# Editing an antibody against a bacterial rhodanese domain

The target was a bacterial rhodanese domain-containing protein.

Target sequence: MVARKTIDELLAQARAGLVRVGPHEARDAIRGGALLIDIRSESQRAADGIVPDAIWFARNVLEWRCDPSCEARDDRVGGLERRLIVMCDAGYQSSLGAATLQQLGFASATDLVGGFQAWRAAGLQVAALVETSETR

Starting antibody Fv, numbered sequentially along its heavy (H:) and light (L:) chains: VH: EVQLVQSGAEVKKPGESLRISCKGSGYTFTSYWTEWVRQMPGKGLEWMGDIYLSQGFLTYSPSFQGHVTISADKSISTAYLQWSSLKASDTAMYYCARPPTRGGPYFGYWGQGTLVTVSS VL: DIVMTQTPLSLPVTPGEPASISCKSSQSLPKYNAGRQALTWYLQKPGQSPQLLIYWVSKRFSGVPDRFSGSGSGTDFTLKISRVEAEDVGVYYCQNFKNSIFTFGQGTKLEIK

All structures and binding changes here came from computational predictions, not measurements.

## Round 1: H:P105V

H:P105, in CDR-H3, only grazed the target's R31. Honestly, the H:P105V mutant looked like an improvement in predicted binding, and it became the working design.

The valine settled against R31, and L:Y32 gained contact with the target's D28 and A29, though H:G104 lost its backbone hydrogen bond to R31. A small branched side chain probably suited the arginine's hydrocarbon stem.

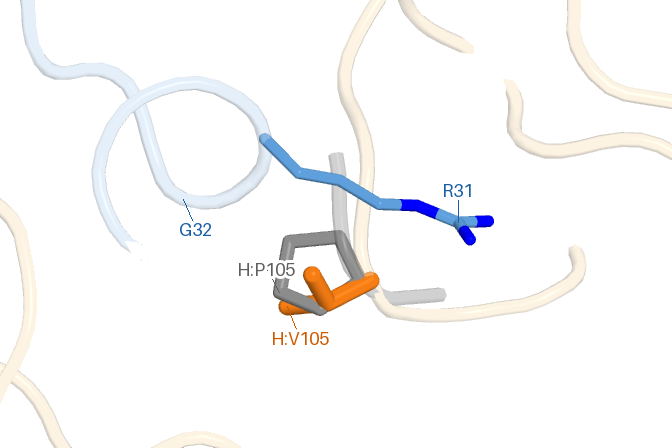
H:P105V beside target R31 and G32, with the old side chain gray, the new one orange and target residues blue. Only one of the repeated predictions is pictured each time, with dashes for its possible hydrogen bonds; a bond that most other predictions lack is treated as absent in the text.

## Round 2: H:G103H/L:A34G

H:G103 brushed the target's R31 and G32, while L:A34 in CDR-L1 brushed E81. Given H:G103H/L:A34G, the binder was predicted to bind better, and both edits were carried forward.

The histidine lay against I30, R31 and D53, hydrogen bonding to the last, while L:G34 remained marginal. H:Y52 drew closer to D53, and H:Q55 lost a hydrogen bond to it. Filling the space beside a glycine was a plausible benefit, but neither edit was tested alone.

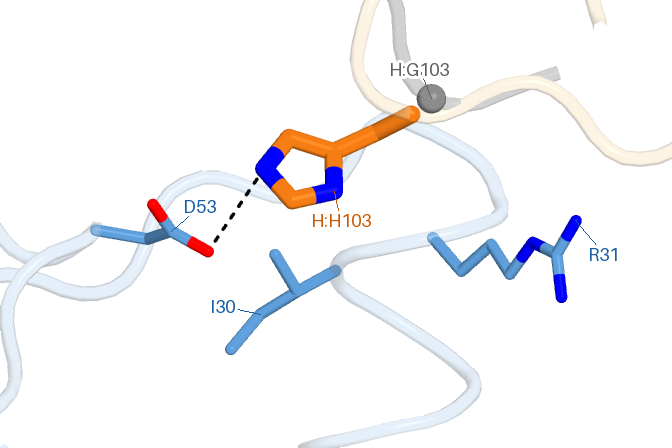
H:G103H with target I30, R31 and D53.

## Round 3: H:S54T/L:R36K

H:S54, in CDR-H2, skimmed the target's P52 and D53, and L:R36 had no lasting contact. With H:S54T/L:R36K, the computed outcome was an improvement, so both joined the working design.

The threonine still only skimmed those residues, and the lysine made no lasting contact either. The contacts did not explain the gain.

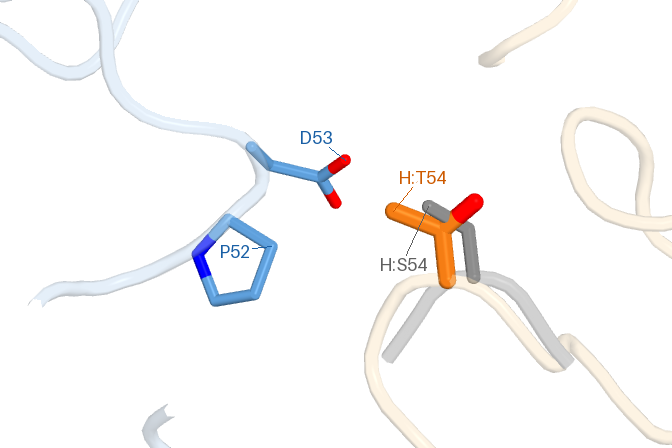
H:S54T near target P52 and D53.

## Round 4: H:Y52I/H:Q55Y

H:Y52 rested against the target's D53 and hydrogen bonded to it. H:Q55 lay over P52 and D53, bonding to the backbone of D53 and Q125. The H:Y52I/H:Q55Y pair severely compromised predicted affinity and was dropped.

The isoleucine lost steady contact with the target. The new tyrosine touched P52, D53 and Q125 and bonded to D53, as did H:H103, but the glutamine's backbone bonds were gone. Either loss could have mattered.

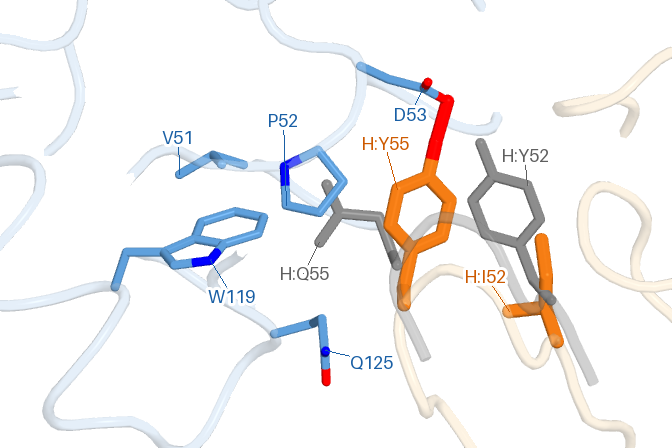
H:Y52I/H:Q55Y with target V51, P52, D53, W119 and Q125.

## Round 5: H:Y52F/H:T54L

Here H:Y52, with its hydrogen bond to the target's D53, changed alongside H:T54, which hardly reached P52 and D53. Relative to the working design, H:Y52F/H:T54L made the modelled interaction weaker, and it was set aside.

The leucine gained contact with P52, but the phenylalanine scarcely met D53. The missing tyrosine hydroxyl was a likely cause, although the leucine may have contributed.

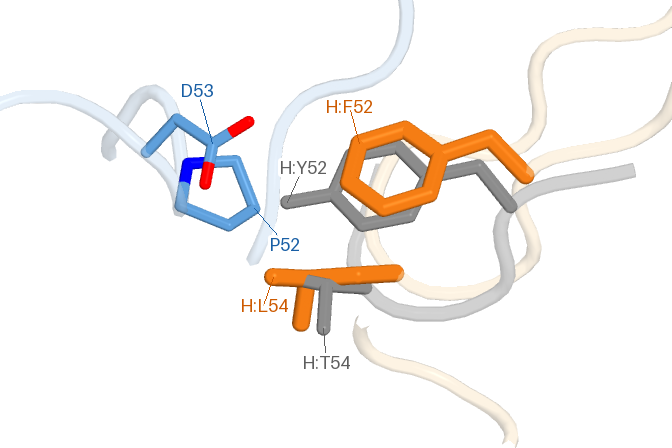
H:Y52F/H:T54L beside target P52 and D53.

## Round 6: H:Q55R

H:Q55 covered the target's P52 and D53 and hydrogen bonded to the backbone of D53 and Q125. The short version for H:Q55R: likely much worse binding. The glutamine stayed.

The arginine formed a salt bridge with D53 and bonded to Q125 through its own backbone, but left P52. H:Y52 and H:H103 lost close contact with D53, as did H:F57 with W119. The longer side chain apparently unsettled its neighbours more than the charge pair could repay.

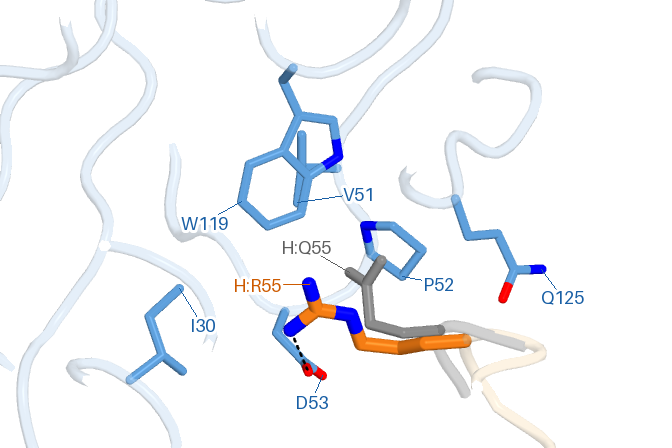
H:Q55R with target I30, V51, P52, D53, W119 and Q125.

## Round 7: H:D50L

H:D50, in CDR-H2, formed a salt bridge with the target's R31. In the predictions, H:D50L looked like a big step backward, and it was discarded.

The leucine only grazed R27 and R31. H:H103 slipped off D53, though H:G104 recovered its backbone bond to R31. An enclosed arginine generally needs polar partners, and this one probably suffered from trading an acid for a hydrocarbon.

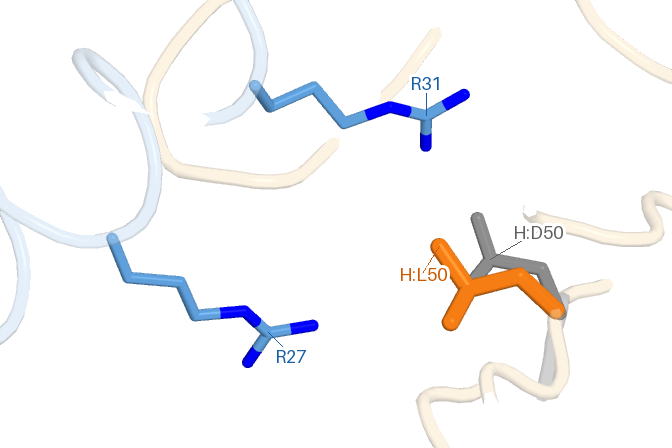
H:D50L near target R27 and R31.

## Round 8: H:F57L/H:T59S

In CDR-H2, H:F57 leaned on the target's R27, W119 and L124, while H:T59 hydrogen bonded to R27. Given H:F57L/H:T59S, the binder was expected to bind worse, so neither edit was kept.

The serine preserved the hydrogen bond, but the leucine reached only R27. Losing the hydrophobic contact with W119 and L124 seemed the likelier cost, though the pair was not separated.

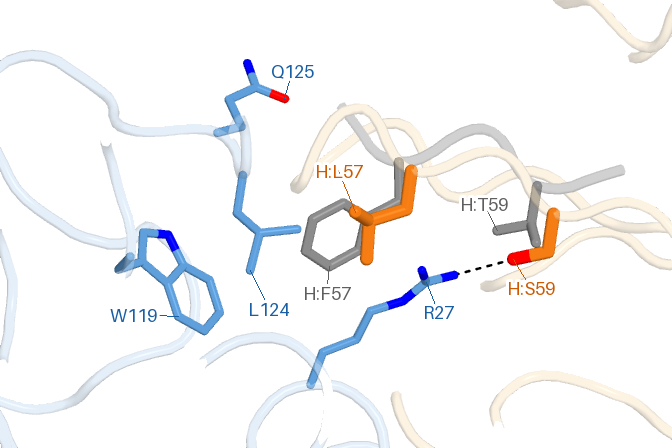
H:F57L/H:T59S with target R27, W119, L124 and Q125.

## Round 9: H:F57Y/H:H103K

H:F57 spanned the target's R27, W119 and L124, and H:H103 sat against I30, R31 and D53. For H:F57Y/H:H103K, the computed result was a decline, leaving the working design unchanged.

The tyrosine exchanged W119 for Q125. The lysine kept I30 and R31 but missed D53, despite their opposite charges. H:Y52 loosened from D53 and H:G56 lost its backbone bond to Q125. New bonds from H:Q55 to D53 and L:N99 to D28 apparently did not compensate.

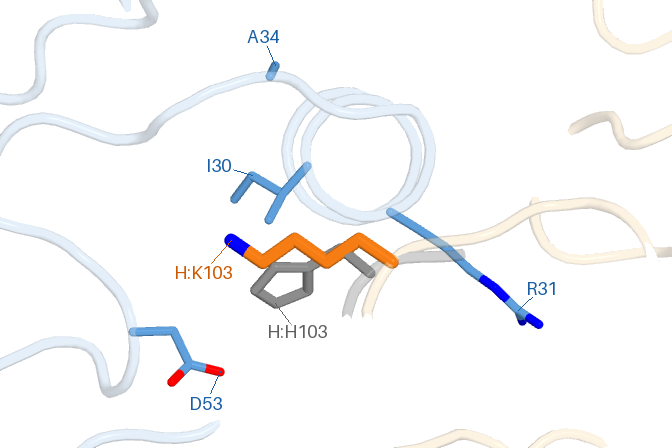
H:H103K with target I30, R31, A34 and D53.

## Round 10: H:Y52N/L:S100L

H:Y52 hydrogen bonded to the target's D53, and L:S100 in CDR-L3 held D28 through both side chain and backbone. H:Y52N/L:S100L sharply reduced predicted affinity and was not adopted.

The asparagine, probably too short, made no steady contact. The leucine touched R27 and D28 but kept only the backbone bond. L:Y32 and H:Q55 gained hydrogen bonds, while contacts with P52, I30 and G32 were lost elsewhere. Each edit removed a hydroxyl partner from a target aspartate, so both were suspects.

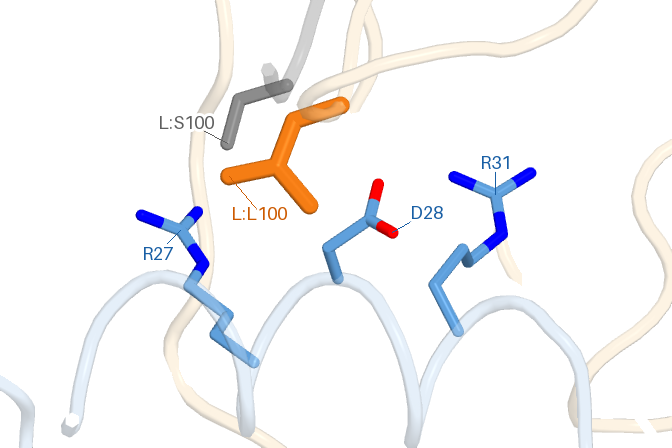
L:S100L beside target R27, D28 and R31.

## Round 11: H:V105Y/L:N33Y

H:V105 nestled against the target's R31. L:N33, in CDR-L1, touched G33 and R82 and bonded to the backbone of R83. Compared with the working design, H:V105Y/L:N33Y made the modelled interaction far weaker, and it was dropped.

H:Y105 contacted D28, R31 and G32, bonding to the backbone of D28 and G32. L:Y33 shifted to E81 and R82, giving up G33 and the R83 bond. H:H103 moved off D53, and L:Y32 off G32. The bulky rings may have displaced a snug arrangement, despite the new hydrogen bonds.

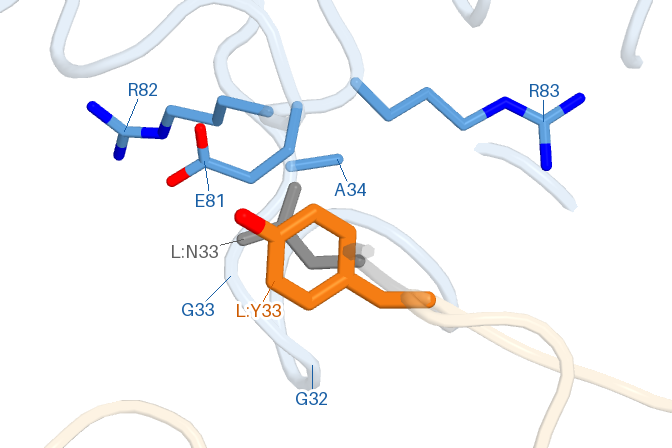
L:N33Y with target G32, G33, A34, E81, R82 and R83.

## Round 12: H:Q55L

H:Q55 combined contact at the target's P52 and D53 with bonds to the backbone of D53 and Q125. The short version for H:Q55L: likely worse binding, so it was not kept.

The leucine still covered P52 and D53, but its side chain could not hydrogen bond. H:H103 traded close contact with D53 for a hydrogen bond, and L:N33 gained one to G33. This suggested that the glutamine's amide mattered beyond filling space.

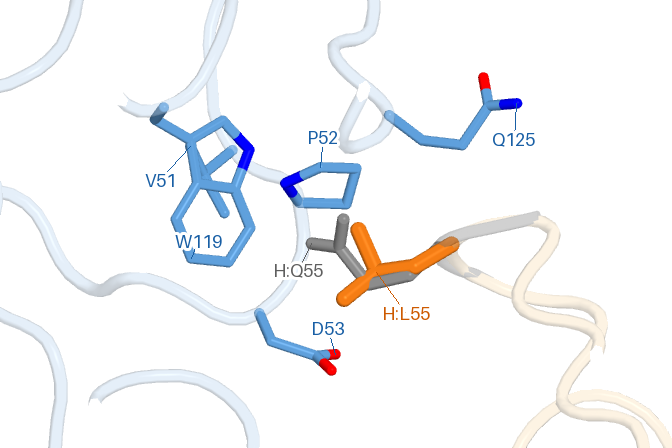
H:Q55L with target V51, P52, D53, W119 and Q125.

## Round 13: H:D50S

H:D50 paired its negative charge with the target's R31. Honestly, H:D50S looked like a step backward in computed binding, and the aspartate remained.

The serine hardly reached R31. L:S100 replaced H:T59 in bonding to R27, and H:H103 left D53. Both substitutions at H:D50 broke the salt bridge, pointing to the charge as important. Serine's milder penalty perhaps reflected a small polar group being easier than leucine to accommodate.

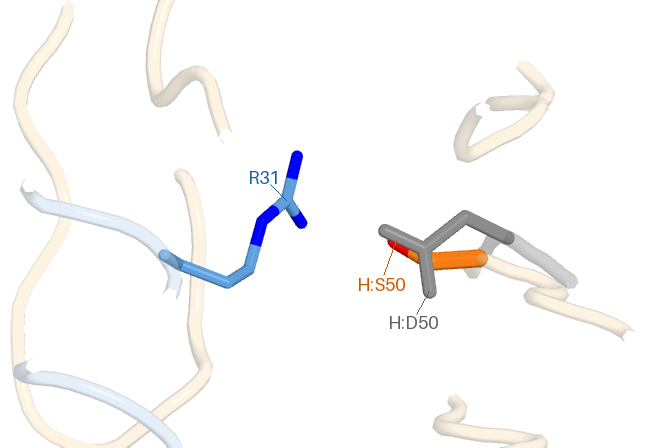
H:D50S beside target R31.

## Round 14: H:Q55Y

This time H:Q55, the partner of the target's P52, D53 and Q125, became tyrosine with H:Y52 intact. Given H:Q55Y alone, the binder was predicted to bind worse, and the edit was discarded.

The ring lay against P52 and D53 without the glutamine's backbone bonds, the probable cost. The decline was smaller than in round 4, suggesting that H:Y52I had added damage of its own.

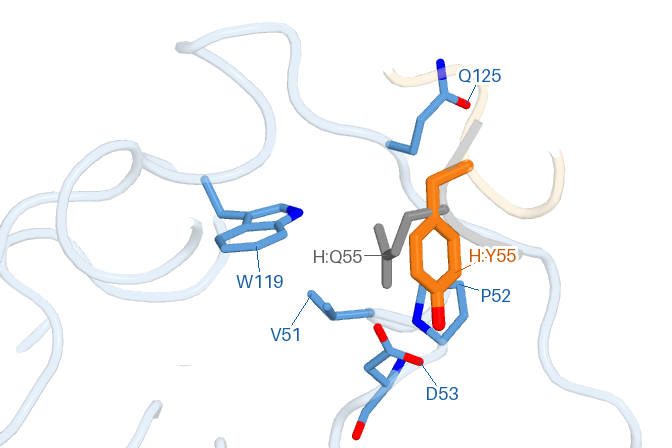
H:Q55Y with target V51, P52, D53, W119 and Q125.

## The final design

The best design was the one from round 3, carrying H:S54T/H:G103H/H:P105V/L:A34G/L:R36K. It was predicted to bind far better than the start, with a confidently modelled interface.

Final sequence: VH: EVQLVQSGAEVKKPGESLRISCKGSGYTFTSYWTEWVRQMPGKGLEWMGDIYLTQGFLTYSPSFQGHVTISADKSISTAYLQWSSLKASDTAMYYCARPPTRHGVYFGYWGQGTLVTVSS VL: DIVMTQTPLSLPVTPGEPASISCKSSQSLPKYNGGKQALTWYLQKPGQSPQLLIYWVSKRFSGVPDRFSGSGSGTDFTLKISRVEAEDVGVYYCQNFKNSIFTFGQGTKLEIK

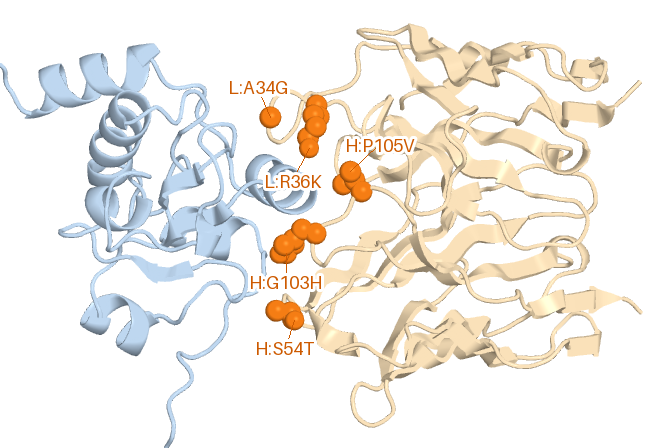
The final complex, with the target pale blue, the binder pale orange and side chains that differ from the start as orange spheres.

## What this target wants

The predictions favored enclosing the target's R31, with acids at H:E35 and H:D50 and nonpolar contact from H:W33, H:V105, L:F97 and L:F102. Of these, H:D50 and H:V105 had support from single edits.

Around the target's P52, D53 and Q125, they favored well-placed hydrogen bonding groups: tyrosine at H:52 and especially glutamine at H:55, which beat arginine, leucine and tyrosine. Paired edits gave more tentative support to histidine at H:103, phenylalanine at H:57 against W119 and L124, serine at L:100 for D28, and asparagine at L:33 for the R83 backbone.

The predictions argued against removing R31's acidic partner at H:50, replacing hydrogen bonding side chains with hydrocarbons, and adding large rings at H:105 and L:33 together. Even a new salt bridge to D53 fared poorly when the surrounding contacts were lost.